# Nanobody design against a Myxococcus carrier domain-containing protein

The target, a carrier domain-containing protein from Myxococcus: MTGDPTFEEKVIAMIAQAVPRRFRKAAITPELSLRKDLGIDSLGVASLLFRLEETFGVALDELASDVDLGRLHTVRDAIDMSRRLVEQARAAGPRAESA

The starting nanobody, numbered sequentially along its chain: QVQLVESGGGLVQAGGSLRLSCTASGRTDDIYIAAWFRQAPGKEREFLATVLLETGKTYYMDSVKGRFTISRDKGKNTVYLQMDSLKPEDTAVYYCTAEDPDDDGRYYWGQGTQVTVSS

A model of the two together, with the target as the first chain:
Amino acid sequence: MTGDPTFEEKVIAMIAQAVPRRFRKAAITPELSLRKDLGIDSLGVASLLFRLEETFGVALDELASDVDLGRLHTVRDAIDMSRRLVEQARAAGPRAESA
Amino acid sequence: QVQLVESGGGLVQAGGSLRLSCTASGRTDDIYIAAWFRQAPGKEREFLATVLLETGKTYYMDSVKGRFTISRDKGKNTVYLQMDSLKPEDTAVYYCTAEDPDDDGRYYWGQGTQVTVSS
Repeated sequence: MTGDPTFEEKVIAMIAQAVPRRFRKAAITPELSLRKDLGIDSLGVASLLFRLEETFGVALDELASDVDLGRLHTVRDAIDMSRRLVEQARAAGPRAESA
Repeated sequence: QVQLVESGGGLVQAGGSLRLSCTASGRTDDIYIAAWFRQAPGKEREFLATVLLETGKTYYMDSVKGRFTISRDKGKNTVYLQMDSLKPEDTAVYYCTAEDPDDDGRYYWGQGTQVTVSS
């Protein structure tokens, strides 16, 4: 089924945009290491927070400050973090206007 | 290519403050993100804070949130780290980094500047 990509598929597409050309894979799977397999180090993971806002149309504001980047090792970790942040941002309502 | 030079490190008493600077020279691609890391003896390099250069939006790790402030001066190609309420455990070499968006996400790193916080 191809109508709407799943949340996971959207995050993987987002991560693919951050992968350096020399690390590109035919497929990105959840078990791949962000650093070792995809060339995405701590700064690259921090940049994913800004990409997450653009991809899902949310404002993370203080939510991004609470992310423990040291725990993000795999694509699965990035998907889980993304899901938590997006759900929290949407549950908070229109806070972006007050920032 | 881009060269990053950190400055402002030194010896300071606990509770004191320092302001680190990171100045970029050479070229000038559209640097997207700058950040500060540190590495204490015997420990892995630790990410501290990042700033999106176009907008000034920032993100901080919990270990430094409320005590450190990252900022940038677009006109001077310079990023700052204001460090307040320093503790002995902040003793480390501090590194500035920047992302080159056009060459496969290659990251530039400075040589580091030593910060030593004494009791």

All structures and binding outcomes here are computed predictions, not measurements.

## Candidate 1: Arg106Asp

Binder Arg106, in CDR3, has no steady contact with the target. Relative to the starting design, Arg106Asp is predicted to make the nanobody a better binder, and it becomes the baseline.

The aspartate has no steady partner either. Elsewhere, binder Ala35 and Phe47 gain packing on target Leu43 and Ser42 respectively, while binder Tyr107 leaves target Asp41. The charge reversal may act indirectly, since no contact at this position explains the gain.

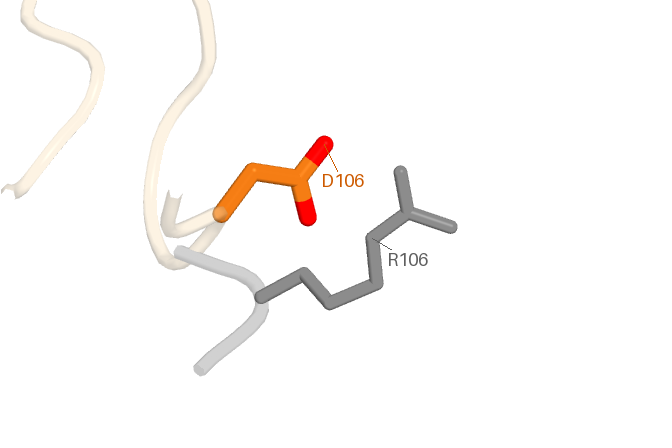
Arg106Asp, with no target residue near enough to draw; close-ups show the old side chain in gray, the new one in orange and target residues in blue. Dashes in these pictures mark polar contacts in a single prediction; the discussion ignores those that don't recur across predictions.

## Candidate 2: Thr50Asp

Binder Thr50, in CDR2, packs against target Phe50. Predicted binding after Thr50Asp is much weaker, so the baseline stands.

The variant has no reliable pose. A likely reason is that a carboxylate pays heavily to shed its water beside an aromatic ring.

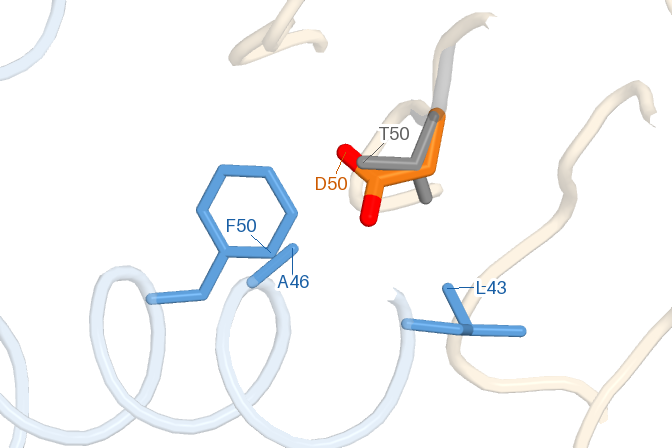
Thr50Asp laid onto the baseline pose, with target Leu43, Ala46 and Phe50.

## Candidate 3: Lys57Asp

Binder Lys57, in CDR2, lies against target Phe50 and Glu53 and forms salt bridges with Glu53 and Asp61. For the Lys57Asp variant, predicted binding deteriorates, and lysine stays.

The complex cannot be modelled with confidence, but placing a negative charge beside acidic residues plausibly turns attraction into repulsion.

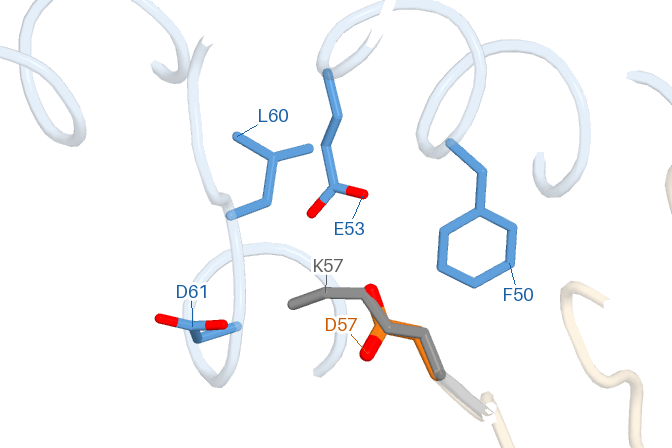
Lys57Asp with target Phe50, Glu53, Leu60 and Asp61.

## Candidate 4: Tyr107Trp

Binder Tyr107, in CDR3, rests on target Leu43. Our model suggests that Tyr107Trp hinders recognition of the target, so it is dropped.

Tryptophan still packs on Leu43. The larger ring may fit less comfortably, though the contacts do not reveal the cause.

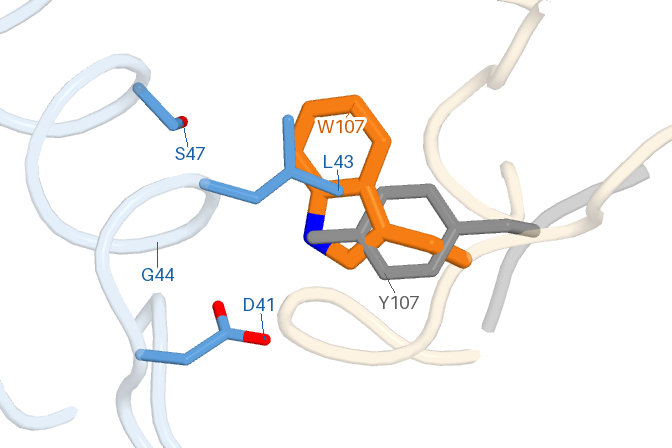
Tyr107Trp with target Asp41, Leu43, Gly44 and Ser47.

## Candidate 5: Gly105Met + Tyr107Val

In the binder's CDR3, Gly105 grazes target Pro20 and Tyr107 packs on target Leu43. Owing to Gly105Met + Tyr107Val, the complex is predicted to weaken, and neither substitution is kept.

No dependable pose emerges. Replacing glycine may restrict the loop, and valine may be too short to cover Leu43, but their effects cannot be separated.

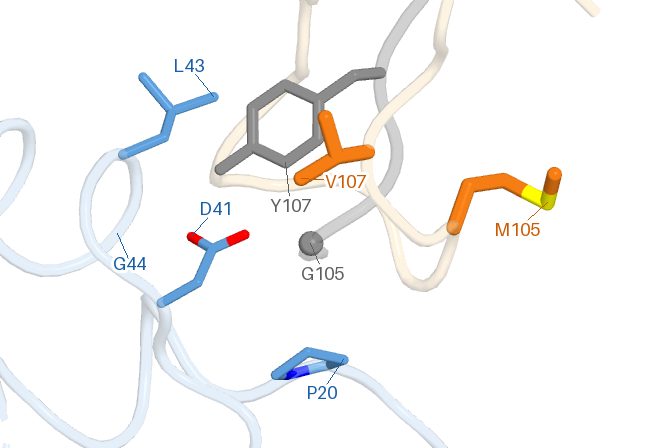
Gly105Met + Tyr107Val with target Pro20, Asp41, Leu43 and Gly44.

## Candidate 6: Tyr32Trp

Binder Tyr32, in CDR1, only brushes target Phe50, Arg51 and Glu54. The prediction flags Tyr32Trp as making little difference to affinity, and the baseline is unchanged.

Tryptophan packs on target Ser47, Phe50 and Arg51. This site seems to accept either ring, and the fuller contact brings no evident benefit.

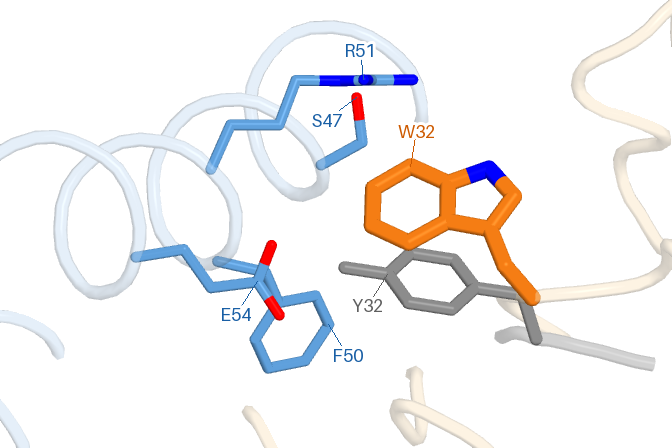
Tyr32Trp with target Ser47, Phe50, Arg51 and Glu54.

## Candidate 7: Glu99Phe

Binder Glu99, in CDR3, makes marginal contact with target Arg51. Relative to the baseline, Glu99Phe is predicted to give a poorer binder and is set aside.

The pose is uncertain. Phenylalanine removes a charge complementary to Arg51 and adds a rigid ring, which may be too bulky here.

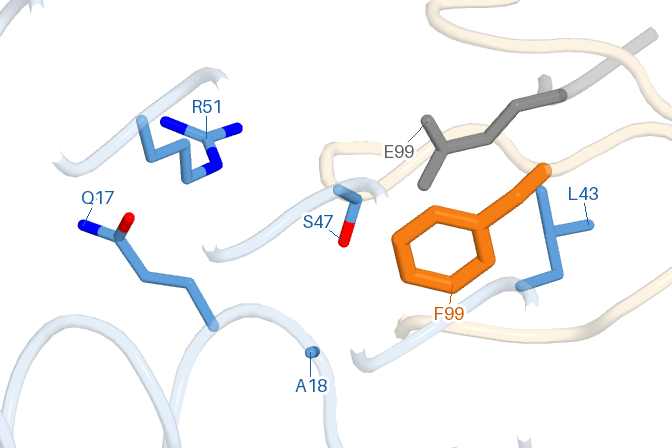
Glu99Phe with target Gln17, Ala18, Leu43, Ser47 and Arg51.

## Candidate 8: Tyr59Asn

Binder Tyr59, in CDR2, packs on target Leu49 and Leu69 and hydrogen-bonds to the backbone of Val67 and Leu69. Computed binding after Tyr59Asn is far weaker, so tyrosine remains.

The model cannot place this variant confidently. Asparagine can form hydrogen bonds, but it probably lacks both the reach to that backbone and the surface to cover the leucines.

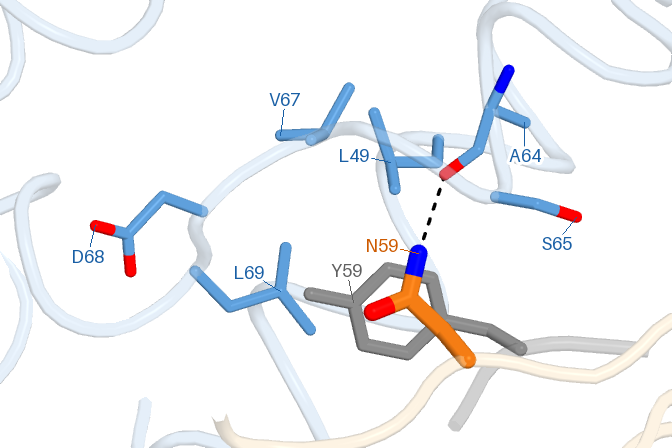
Tyr59Asn with target Leu49, Ala64, Ser65, Val67, Asp68 and Leu69.

## Candidate 9: Tyr32Ile + Ala35Leu

In the binder's CDR1, Tyr32 lightly touches target Phe50, Arg51 and Glu54, while Ala35 packs on target Leu43. For the Tyr32Ile + Ala35Leu variant, predicted binding deteriorates sharply, and the pair is discarded.

There is no trustworthy pose. Leucine may overfill the space where alanine meets Leu43, or the lost ring may matter; neither substitution is tested alone.

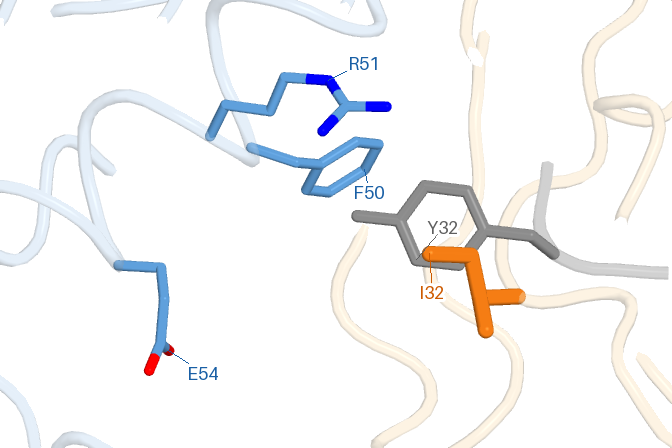
Tyr32Ile with target Phe50, Arg51 and Glu54.

## Candidate 10: Lys57Arg

Binder Lys57 packs on target Phe50 and Glu53 and pairs its charge with Glu53 and Asp61. Our model suggests that Lys57Arg enhances recognition of the target, and this becomes the baseline.

Arginine keeps the salt bridges and the Phe50 contact. Its broad guanidinium group may span the acidic patch better, and the loss with aspartate also points to a need for positive charge. Elsewhere, binder Thr50 gains target Leu43, while binder Asp106 packs on target Pro20 and hydrogen-bonds to the backbone of Arg21.

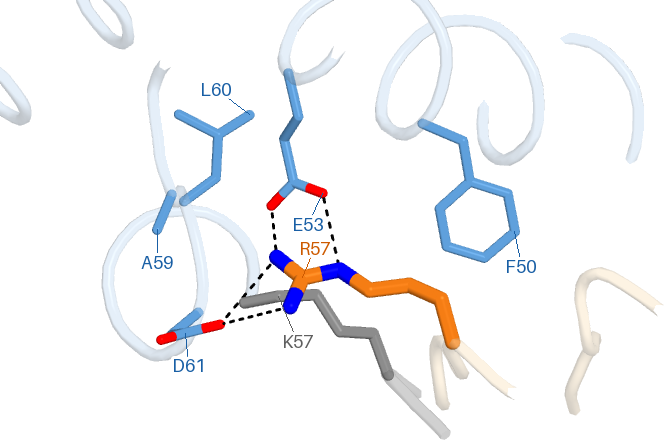
Lys57Arg with target Phe50, Glu53, Ala59, Leu60 and Asp61.

## Candidate 11: Tyr32Asp

In this baseline, binder Tyr32 packs on target Arg51 and hydrogen-bonds to Glu54. Owing to Tyr32Asp, the modelled complex weakens, and the substitution is not kept.

Aspartate finds no steady partner. Binder Asp106 also loses its hold on target Pro20 and Arg21, while binder Asp103 takes up a hydrogen bond to the Arg21 backbone. Since tryptophan is tolerated, position 32 probably needs a large side chain to reach the helix.

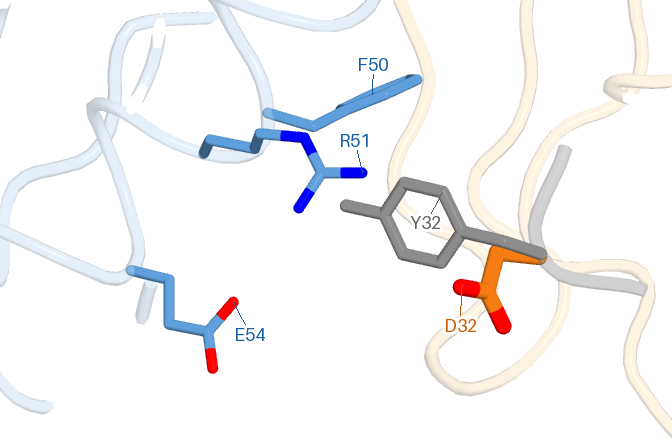
Tyr32Asp with target Phe50, Arg51 and Glu54.

## Candidate 12: Ile33Val

Binder Ile33, in CDR1, sits against target Ser47 and Phe50. The prediction flags Ile33Val as a possible affinity loss, so isoleucine stays.

Valine keeps Phe50 but no longer reaches Ser47. Removing a single carbon seems enough to loosen the fit.

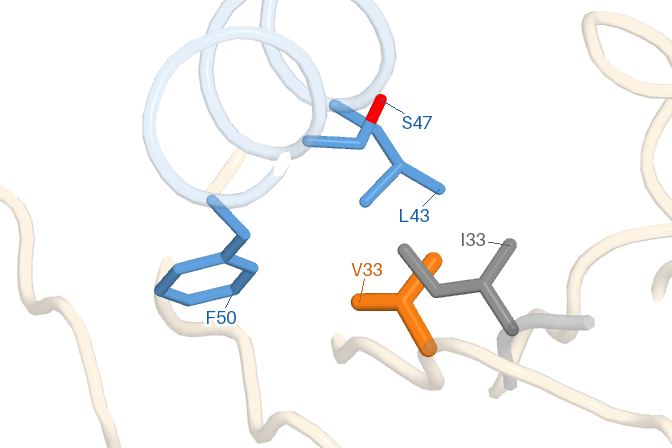
Ile33Val with target Leu43, Ser47 and Phe50.

## Candidate 13: Leu52Asn

Binder Leu52, in CDR2, packs on target Phe50. Relative to the baseline, Leu52Asn is predicted to give a roughly equivalent binder and is not adopted.

Asparagine also touches Phe50, although binder Tyr32 loses its packing on target Arg51. Position 52 apparently does not require a hydrophobic side chain.

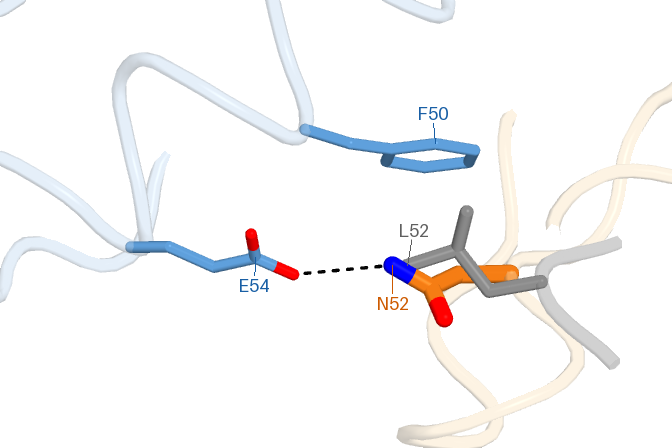
Leu52Asn with target Phe50 and Glu54.

## Candidate 14: Leu52Lys

Binder Leu52 again starts from its contact with target Phe50. Predicted binding after Leu52Lys is stronger, and the variant becomes the baseline.

Lysine preserves that packing and adds a salt bridge to target Glu54. The charge pair probably supplies the gain, as neither leucine nor asparagine can form it.

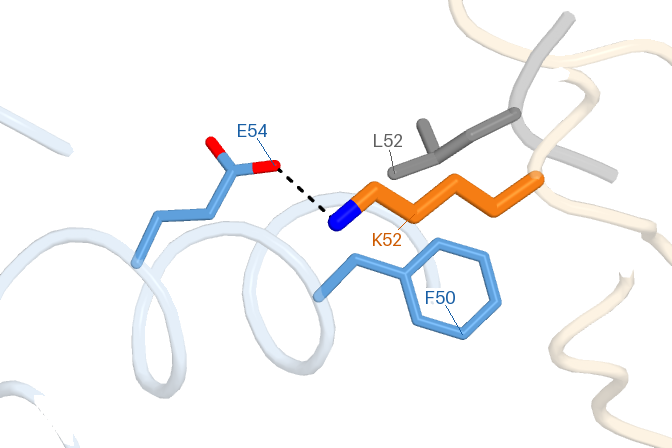
Leu52Lys with target Phe50 and Glu54.

## Candidate 15: Tyr107Glu

Binder Tyr107 still lies against target Leu43. For the Tyr107Glu variant, computed binding deteriorates greatly, so the baseline holds.

Glutamate touches Leu43 but brings its negative charge close to target Asp41. Other contacts rearrange, and binder Ala35 loses target Leu43. Repulsion likely explains why this costs more than the neutral tryptophan.

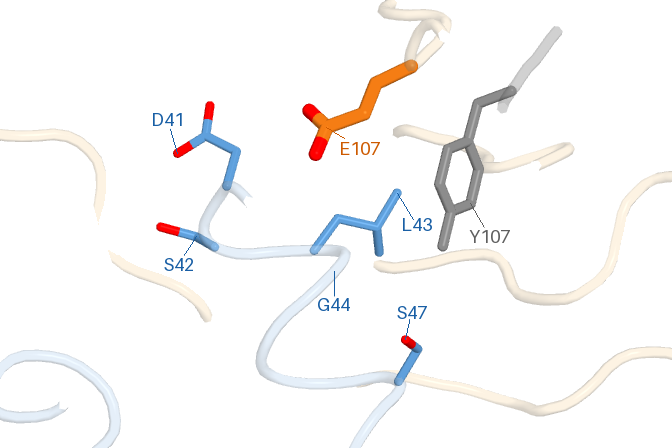
Tyr107Glu with target Asp41, Ser42, Leu43, Gly44 and Ser47.

## Candidate 16: Ala34Met + Asp104Leu

Binder Ala34, in CDR1, has no steady target contact, while binder Asp104, in CDR3, packs on target Gln17 and forms a salt bridge with Arg51. Our model suggests that Ala34Met + Asp104Leu enhances recognition, and both are carried forward.

Methionine makes no lasting contact, and leucine keeps Gln17 while giving up the salt bridge. Binder Tyr32 gains packing on target Phe50. Methionine might improve the nanobody's internal packing, or leucine might be easier to bury than aspartate, but neither can be credited alone.

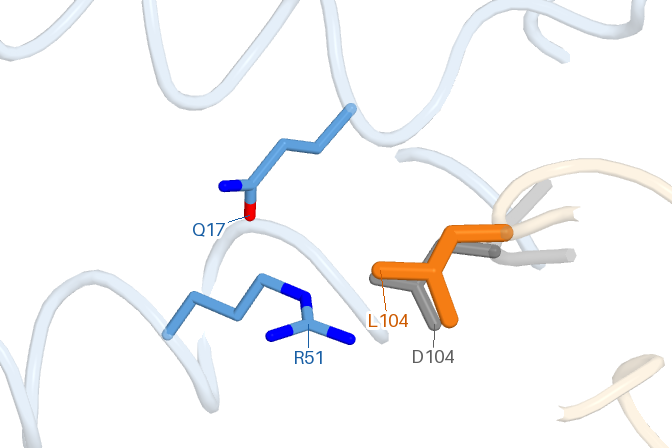
Asp104Leu with target Gln17 and Arg51.

## Candidate 17: Glu99Val

Binder Glu99 now forms a salt bridge with target Arg51. With Glu99Val, the complex is predicted to hold about as well as before, and glutamate is retained.

Valine packs on target Leu43 instead. Binder Tyr32 and Tyr59 gain hydrogen bonds to the target backbone but lose their packing on target Phe50, and binder Ile33 loses target Leu43. These exchanges may balance, suggesting that phenylalanine's drawback is bulk more than lost charge.

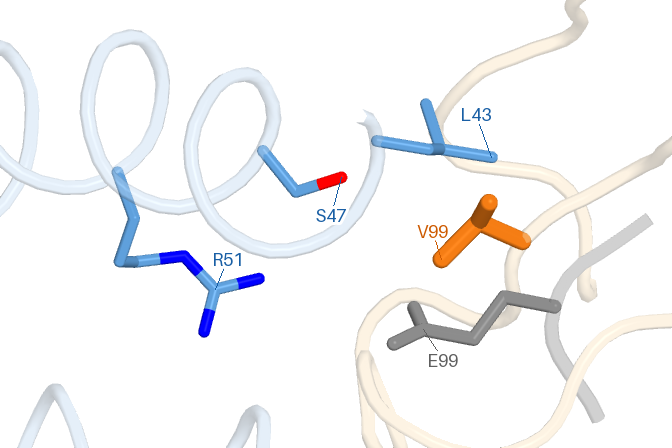
Glu99Val with target Leu43, Ser47 and Arg51.

## Candidate 18: Leu53Trp

Binder Leu53, in CDR2, makes no steady contact with the target. The prediction flags Leu53Trp as a large affinity loss, and the baseline stands.

Tryptophan makes none either, yet binder Tyr59 loses target Phe50, and binder Asp106 loses its packing and salt bridge with target Arg21. The ring may disturb the neighboring loops, though local contacts offer no explanation.

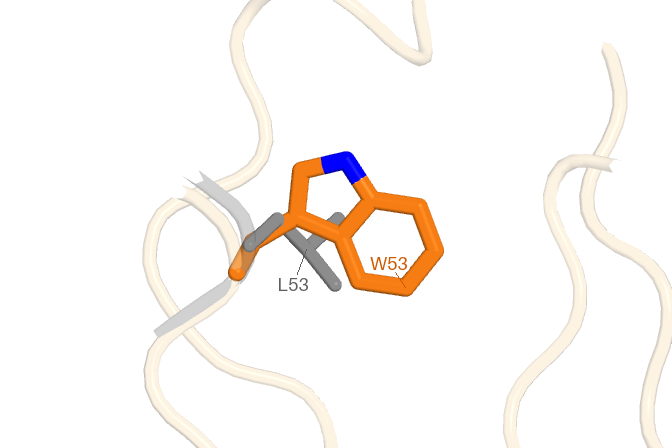
Leu53Trp, with no target residue near enough to draw.

## The final design

The best design is candidate 16, carrying Ala34Met + Leu52Lys + Lys57Arg + Asp104Leu + Arg106Asp. It is predicted to bind far better than the starting nanobody, and its interface is modelled with confidence.

Its sequence: QVQLVESGGGLVQAGGSLRLSCTASGRTDDIYIMAWFRQAPGKEREFLATVKLETGRTYYMDSVKGRFTISRDKGKNTVYLQMDSLKPEDTAVYYCTAEDPDDLGDYYWGQGTQVTVSS

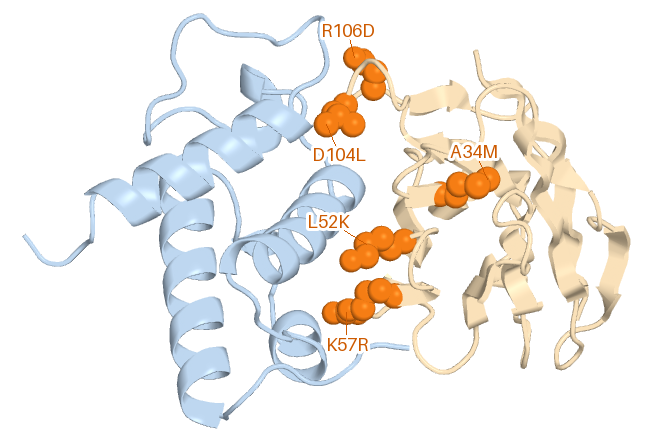
The final complex, with the target in pale blue, the binder in pale orange and side chains that differ from the start as orange spheres.

## What the target wants from a binder

The predictions favor close packing on the helical face bearing target Leu43 and Phe50. Binder Ile33 and Thr50 touch both, while Ala35, Tyr107 and framework Phe37 and Phe47 gather around Leu43. Tyrosine is preferred at binder positions 59 and 107, and either tyrosine or tryptophan serves at 32.

Around this patch, they favor complementary charges: binder Lys52 for target Glu54, Arg57 for target Glu53 and Asp61, and Asp106 for target Arg21, which binder Asp103 also engages. Some salt bridges appear dispensable, since binder position 99 accepts valine and Leu104 is favored in combination with Met34.

The predictions disfavor acidic side chains at binder positions 32, 50, 57 and 107, and shorter ones at 33 and 59. They also disfavor bulky rings at 99 and at 53, even though the latter makes no steady contact with the target.